Reading a nanobody interface with ComFB

The target is the late competence development protein ComFB from Oceanospirillales, possibly one domain of it: MTIEADIKNFYENLVVEELYQKNQQQLFETSELEDIACVALNHLPPRYYRHSVDMAFYLSRQELGEMRKKVEEAVEIGIKVVSEKKR

The starting binder is a nanobody, numbered sequentially along its chain: QVQLQESGGGLVQAGGSLRLSCAASGIISFIFFWAWYRQTPGKQRERIAIISFDGGTDYVDSVKGRFTISRDDAKNTMYLQMNSLIPEDTAVYYCNLLAIAGGGLEDFWGRGTQVTVSS

Predicted starting complex, target first:
């Protein structure tokens, strides 16, 4: 079986947005943000989609809220990991 | 508190064009979706266009090819370019925003703007 469609993980979009909000004072360089994102994504389940507008049909407000909470927690873990390596 | 302000509605002849705008005021942490709805008397409000967090768009068939939704993130503003208008497009148009504001996920709605297409 071949995956023919471009598929995306919605948690990547949510992690990127959370990192943007957390880094508005530019506390982290780009490479550090990427490391944080990797740590965060490895603490999150996948949520695949093909077309972003499908998320508007299939996600309730409750589910979105729950996903955002998971992202906040995962990003905090990523920040701690990267910050400890930075000293 | 986030508030939405529509503008650009009015009276236009069939075949004409209008551009609707919806500006959001207030502090918004994350925008999931913007949408345009319309409503004629006696009918349910209908979502006619949506633009998602990554710029993906979708339209109902009755407006495809004639209407274009867009956004300007720097201004927290959404637009609807309406071309080739027909009398059946006459309705109150509402903007809708699904976003995180003040720490919670909320839907926001504008008051609506009347679009009237004369023959």
């Amino acid at each position: 079986m071949t995956i023919e469609a471009d598929i995306k993980n919605f948690y990547e979009n949510l992690v990127v947005e959370e990192l943007y909000q957390k880094n508005q004072q530019q506390l982290f360089e780009t490479s550090e943000l990427e490391d944080i994102a990797c740590v965060a994504l490895n603490h999150l389940p996948p949520r695949y989609y093909r077309h972003s507008v499908d998320m508007a049909f299939y996600l309730s407000r409750q589910e979105l809220g729950e996903m955002r909470k998971k992202v906040e927690e995962a990003v905090e873990i990523g920040i701690k990991v990267v910050s400890e390596k930075k000293r | 508190q986030v508030q939405l302000q529509e503008s650009g509605g009015g009276l236009v002849q069939a075949g004409g064009s209008l551009r609707l705008s919806c500006a959001a005021s207030g502090i918004i942490s994350f925008i999931f979706f913007w949408a345009w709805y319309r409503q004629t008397p006696g009918k349910q409000r209908e979502r006619i266009a949506i633009i998602s967090f990554d710029g993906g768009t979708d339209y109902v068939d009755s407006v495809k090819g004639r209407f274009t939704i867009s956004r300007d993130d720097a201004k927290n503003t959404m637009y609807l370019q309406m071309n080739s208008l027909i009398p059946e497009d006459t309705a109150v148009y509402y903007c809708n925003l699904l976003a995180i504001a003040g720490g919670g996920l909320e839907d926001f709605w504008g008051r609506g703007t009347q679009v009237t297409v004369s023959s």

The site on ComFB is mostly helical. One stretch presents Phe10, Asn13, Leu14, Glu17 and Tyr20, another Ser52, Val53, Met55 and Ala56, and a third Arg61, Leu64 and Arg68. Below, ComFB residues are marked as the target's, and all others belong to the binder. Every structure and binding outcome here is a computer prediction, with nothing measured. Each mutant is built on the baseline, the best design so far, and compared with it.

Problem: What happens when CDR1 takes Phe30 to Asn and Phe33 to Leu?

Solution: Computed binding goes down sharply, and no reliable pose remains. In the baseline, Phe30 rests against target Glu17, and Phe33 against target Met55 and Ala56. Losing these broad rings probably costs packing, though the blame cannot be divided.

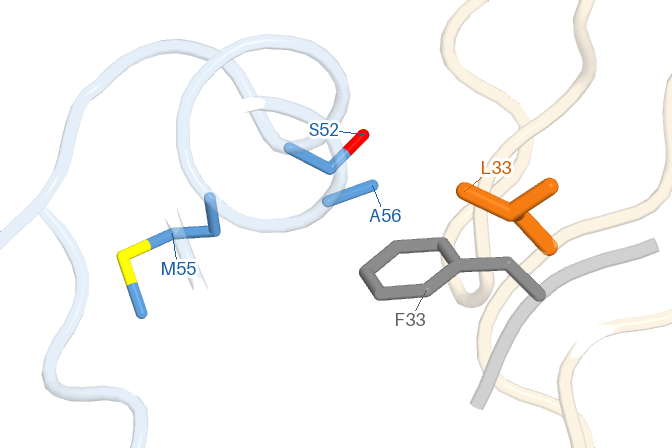
Phe33 to Leu near target Ser52, Met55 and Ala56, with the old side chain gray, the new one orange and the target blue. Here and below, any dashes link polar atoms that lie close in one sampled model; some don't hold up in repeat predictions, and the text doesn't count them.

Problem: How do Ser29 to Asp and Phe30 to Leu fare in CDR1?

Solution: Computed binding goes down, leaving the pose uncertain. Ser29 only grazes target Glu17 and Gln21, so Asp would bring a negative charge near an acid. Leu also offers target Glu17 less surface than Phe30 does. Either could be responsible.

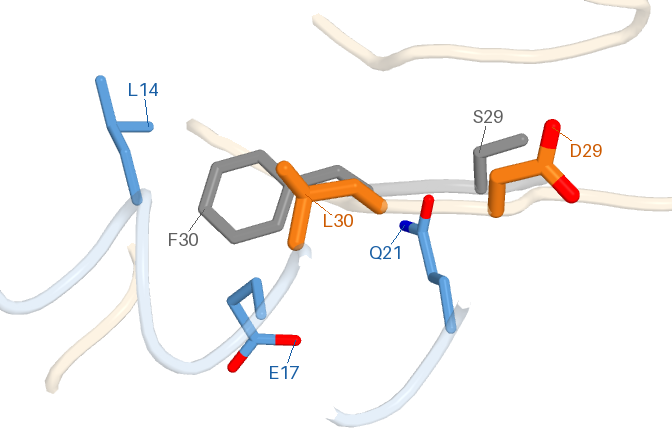
Phe30 to Leu and Ser29 to Asp near target Leu14, Glu17 and Gln21.

Problem: What follows from Phe53 to Tyr and Thr57 to Phe in CDR2?

Solution: The result is a large drop in computed binding, with no dependable pose. Phe53 sits among target Phe10, Asn13, Tyr49 and Ser52, while Thr57 just brushes target Val53. An added hydroxyl at 53 or a bulky ring at 57 may fit poorly.

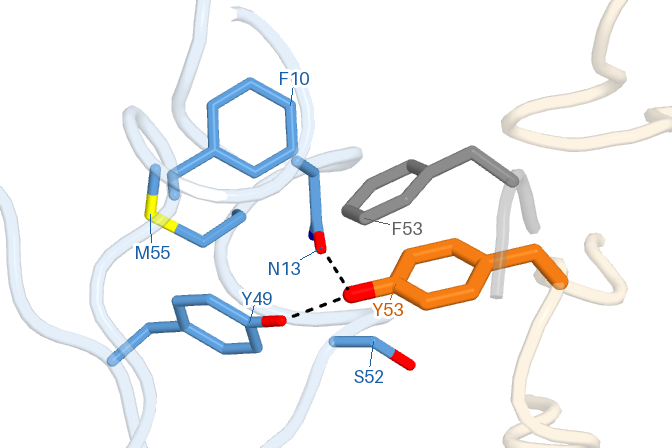
Phe53 to Tyr among target Phe10, Asn13, Tyr49 and Ser52.

Problem: What does Ile31 to Leu, in CDR1, do alone?

Solution: Computed binding goes up, and this mutant becomes the baseline. Ile31 has no lasting target contact, whereas Leu31 lies against target Asn13 and Leu14. Leucine branches farther from the backbone, which probably lets the same nonpolar bulk reach the helix.

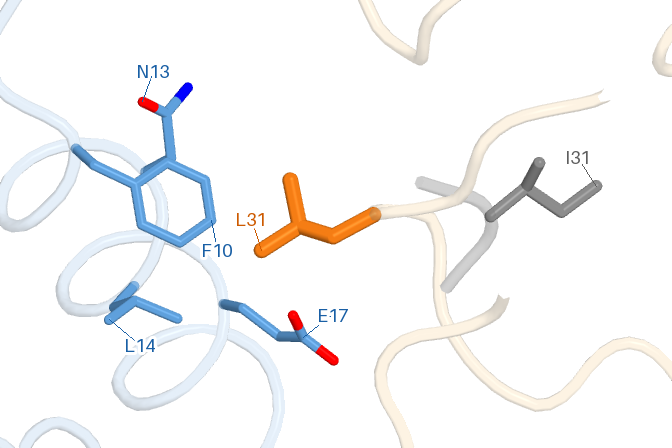
Ile31 to Leu near target Phe10, Asn13, Leu14 and Glu17, with the old binder laid onto the new pose.

Problem: And Phe33 to Val by itself?

Solution: Computed binding falls steeply, and the binder has no convincing placement. Valine is hydrophobic too, but likely too short to cover target Met55 and Ala56 as the ring does. This lone mutation shows that position 33 matters.

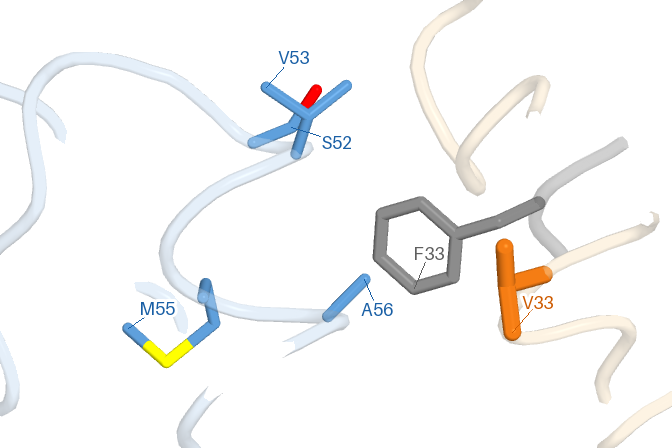
Phe33 to Val near target Val53, Met55 and Ala56.

Problem: What comes of Leu31 to Trp with Ser52 to Phe, in CDR2?

Solution: Down goes computed binding, by a wide margin and without a trustworthy pose. Leu31 fits against target Asn13 and Leu14, and the binder's Ser52 hydrogen-bonds to the target's Ser52. Large rings may crowd either spot.

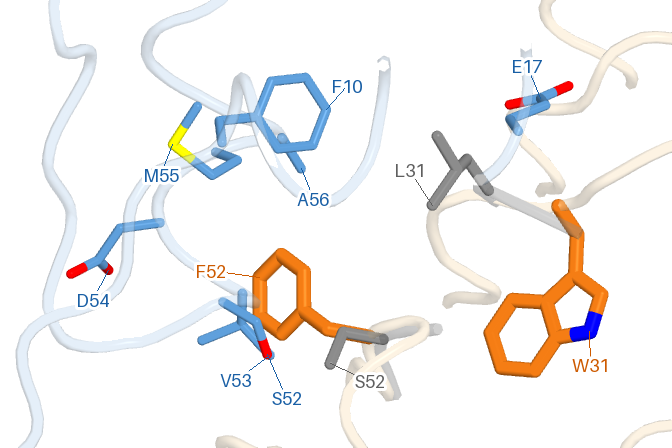
Ser52 to Phe and Leu31 to Trp near target Phe10, Glu17, Ser52 and Val53, with the mutant laid onto the baseline pose.

Problem: How does Phe33 to His fare with Leu98 to Val and Gly104 to Ala, both in CDR3?

Solution: Computed binding goes down. His33 keeps target Ala56 but loses target Met55, which Phe53 now touches. Positions 98 and 104 hold no stable contact before or after, so the smaller, more polar ring is the likeliest cause, though it is not isolated.

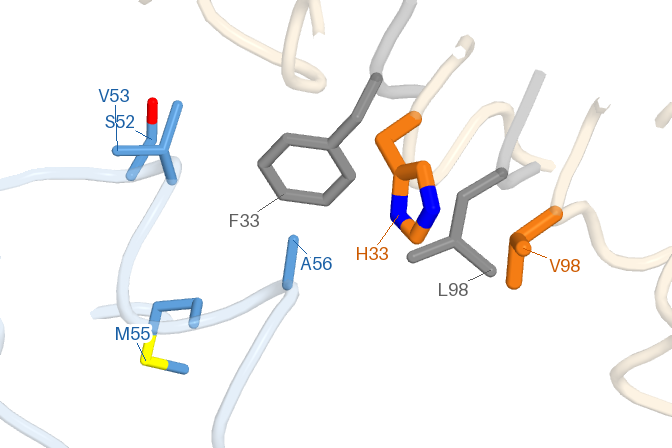
Phe33 to His and Leu98 to Val, with target Val53, Met55 and Ala56.

Problem: What about Ile50 to Val and Phe53 to Trp in CDR2?

Solution: Computed binding holds about level, so the baseline stays. Val50 still meets target Val53, and Trp53 keeps target Phe10 and Ser52 while losing target Asn13. A larger ring seems tolerated here, so size alone is unlikely to explain the earlier Tyr53 mutant.

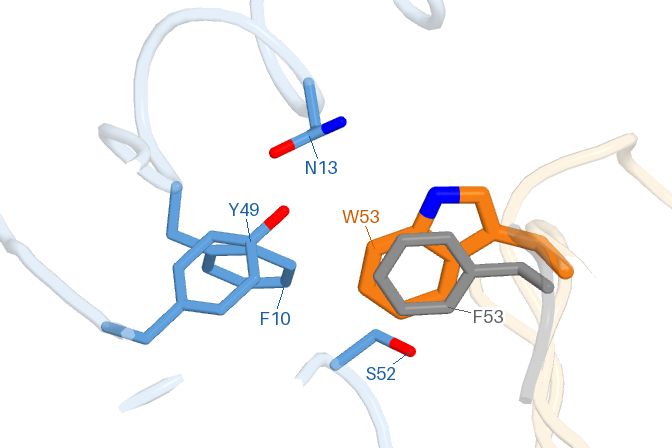
Phe53 to Trp among target Phe10, Asn13, Tyr49 and Ser52.

Problem: What happens with Phe30 to Lys, Ser52 to His and Gly104 to Thr?

Solution: Computed binding drops heavily, and no pose can be trusted. Phe30 now spans target Val16, Glu17 and Tyr20, a surface a flexible lysine may cover badly. His52 again puts a ring where a small serine meets target Ser52. Gly104 has no regular contact to lose.

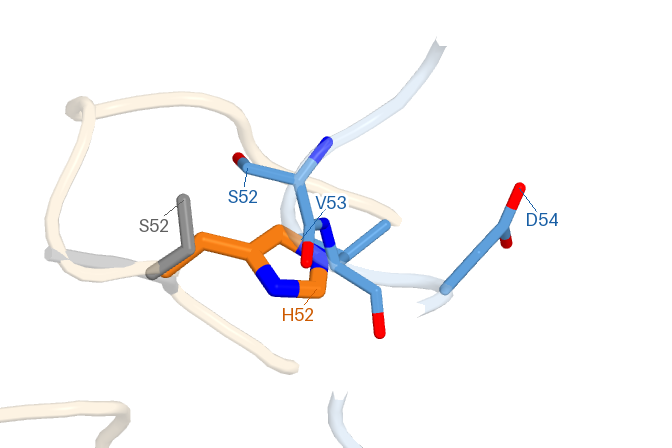
Ser52 to His near target Ser52, Val53 and Asp54, with the mutant laid onto the baseline pose.

Problem: What do Phe33 to Trp and, in CDR3, Ala101 to Ser do together?

Solution: Computed binding goes up, and both mutations enter the baseline. Trp33 keeps target Met55 and Ala56 and adds a hydrogen bond to the backbone of target Ser52, as its ring NH allows. Ser101 gains a backbone hydrogen bond to target Arg68. These gains appear to outweigh lost packing of Phe30 on target Glu17 and Ile100 on target Arg68, though neither mutation is tested alone.

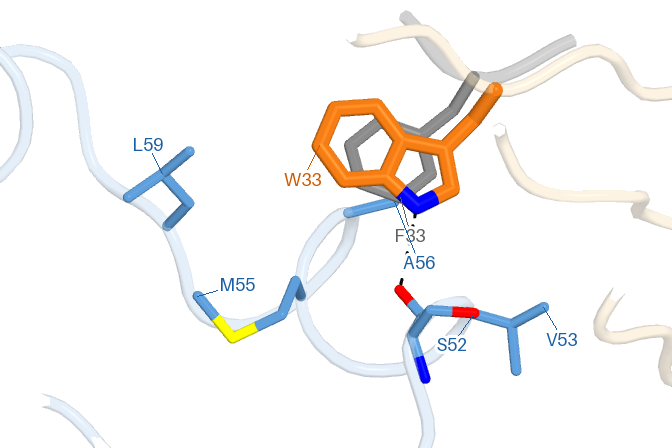
Phe33 to Trp near target Ser52, Met55, Ala56 and Leu59.

Problem: How do Gly56 to Ser in CDR2, and Ser101 to Gly and Gly102 to Lys in CDR3, compare?

Solution: Computed binding barely moves, and none is kept. Positions 56 and 102 only skim the target in either form, and Phe30 regains target Glu17. Gly101 retains the bond to target Arg68, as a backbone interaction needs no serine side chain.

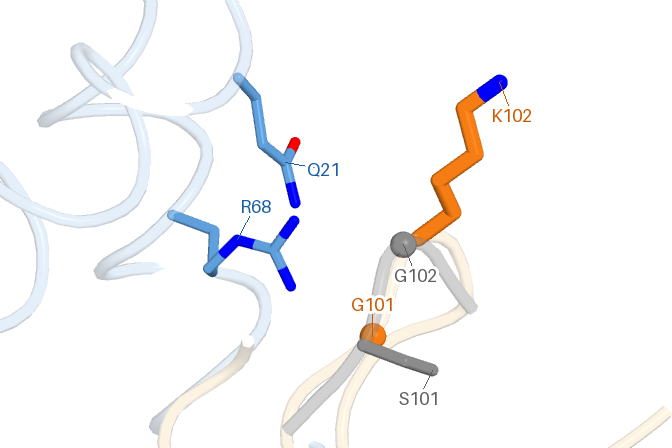
Ser101 to Gly and Gly102 to Lys near target Gln21 and Arg68.

Problem: What does Ser52 to Ala do on its own?

Solution: Computed binding is essentially unchanged, and serine stays. Ala52 gives up the hydrogen bond to target Ser52 but still nestles against that residue and target Val53. Given the Phe52 and His52 mutants, smallness seems to matter more than the hydroxyl.

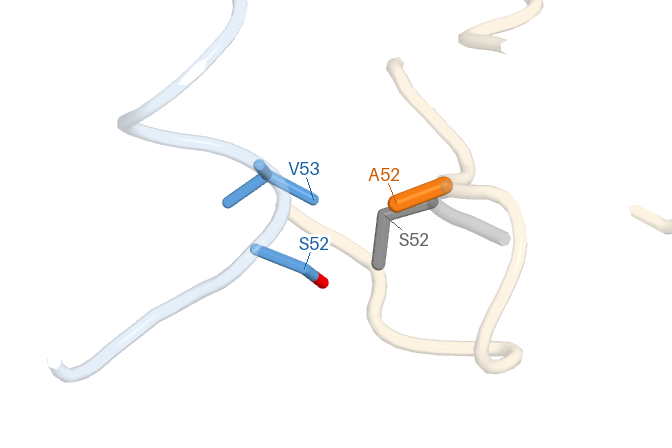
Ser52 to Ala beside target Ser52 and Val53.

Problem: What follows from Phe30 to Arg with Asp54 to Leu, in CDR2?

Solution: Computed binding goes far down. Arg30 keeps target Tyr20 and forms a salt bridge with target Glu17, while Ile28 and Leu31 also gain contacts. However, Leu54 trades a hydrogen bond to target Ser52 for packing on that residue and target Tyr49, and Phe53 slips off target Ser52. Disturbing this polar spot may cost more than the new contacts repay, but Arg30 could also contribute.

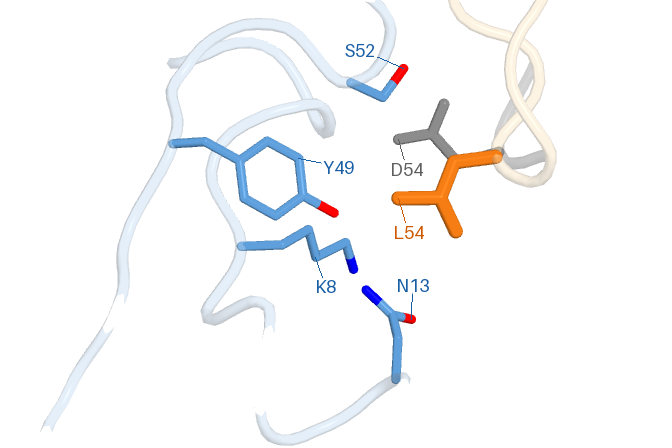
Asp54 to Leu near target Lys8, Tyr49 and Ser52.

Problem: How does Leu31 to Arg fare alone?

Solution: A large fall in computed binding follows. Arg31 keeps touching target Asn13 and adds a hydrogen bond to it. In CDR3, Ile100 gains target Leu14 but loses target Leu64, and Leu105 leaves target Arg61. A long, charged side chain beside nonpolar surface probably unsettles the neighboring loop.

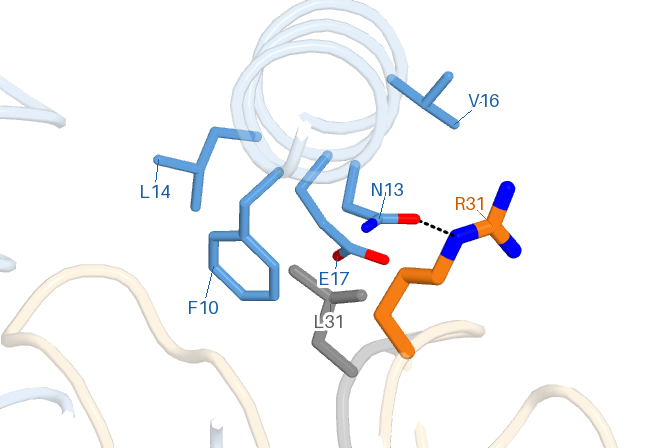
Leu31 to Arg near target Phe10, Asn13, Leu14 and Glu17.

Problem: What about Ser52 to Ala paired with Ala99 to Gln, in CDR3?

Solution: Computed binding stays about where it is, as does the baseline. Ala52 again keeps its packing without the hydrogen bond. Position 99 makes no consistent contact either way, and Ile100 returns to target Arg68 with no evident benefit.

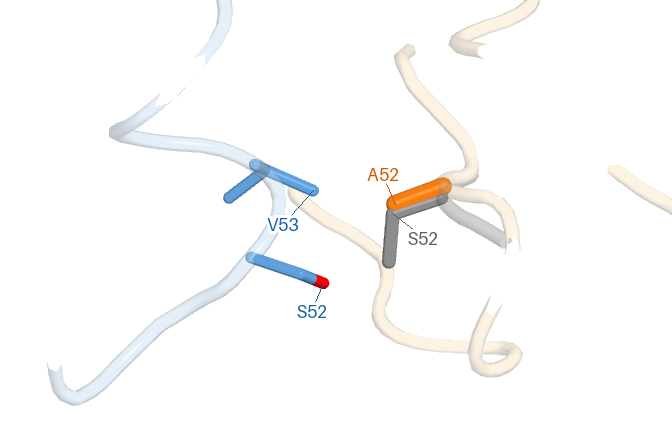
Ser52 to Ala against target Ser52 and Val53.

Problem: What comes of Phe32 to Asn in CDR1 with Ala99 to Gln and Gly104 to Gln?

Solution: Computed binding goes up, and all three are carried forward. Positions 32 and 99 have no persistent contact before or after, and 104 only brushes target Leu64 and Arg68. Elsewhere, Leu31 gains target Phe10, Ile100 gains target Leu14, and the Gly102 backbone hydrogen-bonds to target Glu17, while Ser101 loses its bond to target Arg68. The benefit may come indirectly, through loop shape.

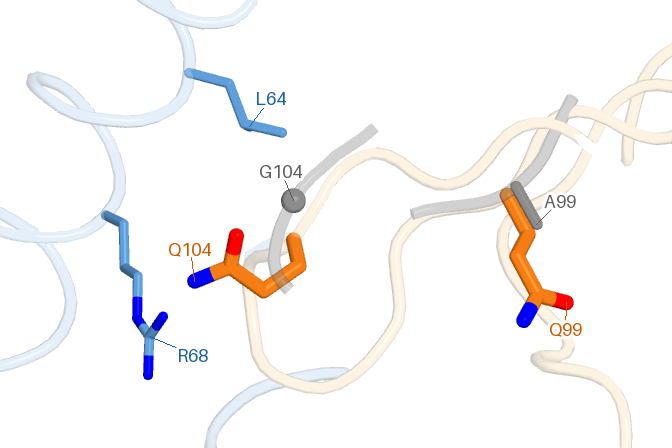
Gly104 to Gln and Ala99 to Gln, with target Leu64 and Arg68.

Problem: What do Ser101 to His and Gln104 to Val do in CDR3?

Solution: Computed binding rises, and both are kept. Before and after, position 101 grazes target Glu17 and Gln21, and 104 grazes target Leu64 and Arg68. The contacts do not explain the gain.

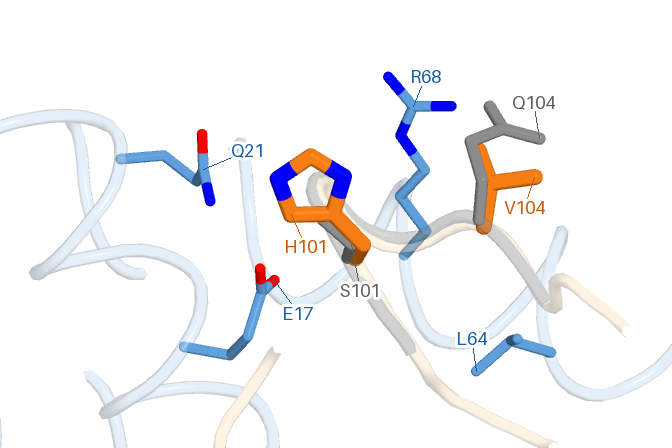
Ser101 to His and Gln104 to Val near target Glu17, Gln21, Leu64 and Arg68.

That mutant is the best overall, with a confidently modelled interface and computed binding far above the start. It carries Ile31 to Leu, Phe32 to Asn, Phe33 to Trp, Ala99 to Gln, Ala101 to His and Gly104 to Val.

Its sequence is: QVQLQESGGGLVQAGGSLRLSCAASGIISFLNWWAWYRQTPGKQRERIAIISFDGGTDYVDSVKGRFTISRDDAKNTMYLQMNSLIPEDTAVYYCNLLQIHGGVLEDFWGRGTQVTVSS

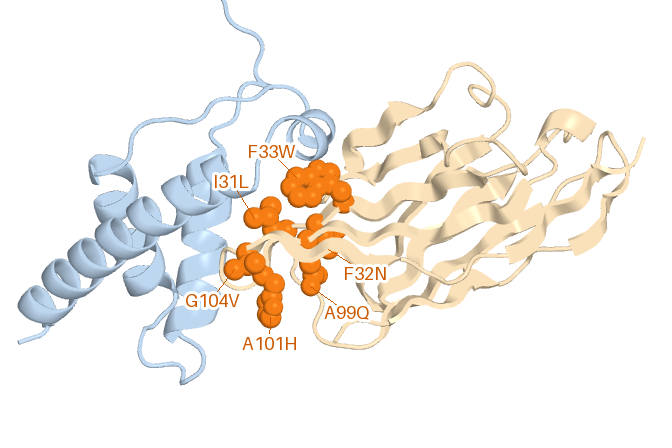
The final complex, with the target pale blue, the binder pale orange and side chains that differ from the start as orange spheres.

Against ComFB, the predictions favor a large aromatic at 33, with Trp covering target Phe10, Met55 and Ala56 and bonding to the target Ser52 backbone. They favor Leu31 against target Phe10 and Asn13, and Phe30 across target Val16, Glu17 and Tyr20, though 30 is never changed alone. In CDR2, they favor a small residue at 52, Phe or Trp at 53, and keeping Asp54, which pairs with target Lys8 and Ser52. In CDR3, the best model uses hydrophobic Leu98, Ile100 and Leu105 around target Ala56, Leu14 and Leu64, with the Gly102 and Gly103 backbones bonded to target Glu17.

The predictions argue against a short side chain at 33 and Arg at 31, and, less certainly, against rings at 52 and Leu at 54. An extra hydrogen bond or salt bridge does not ensure better computed binding when the surrounding packing suffers.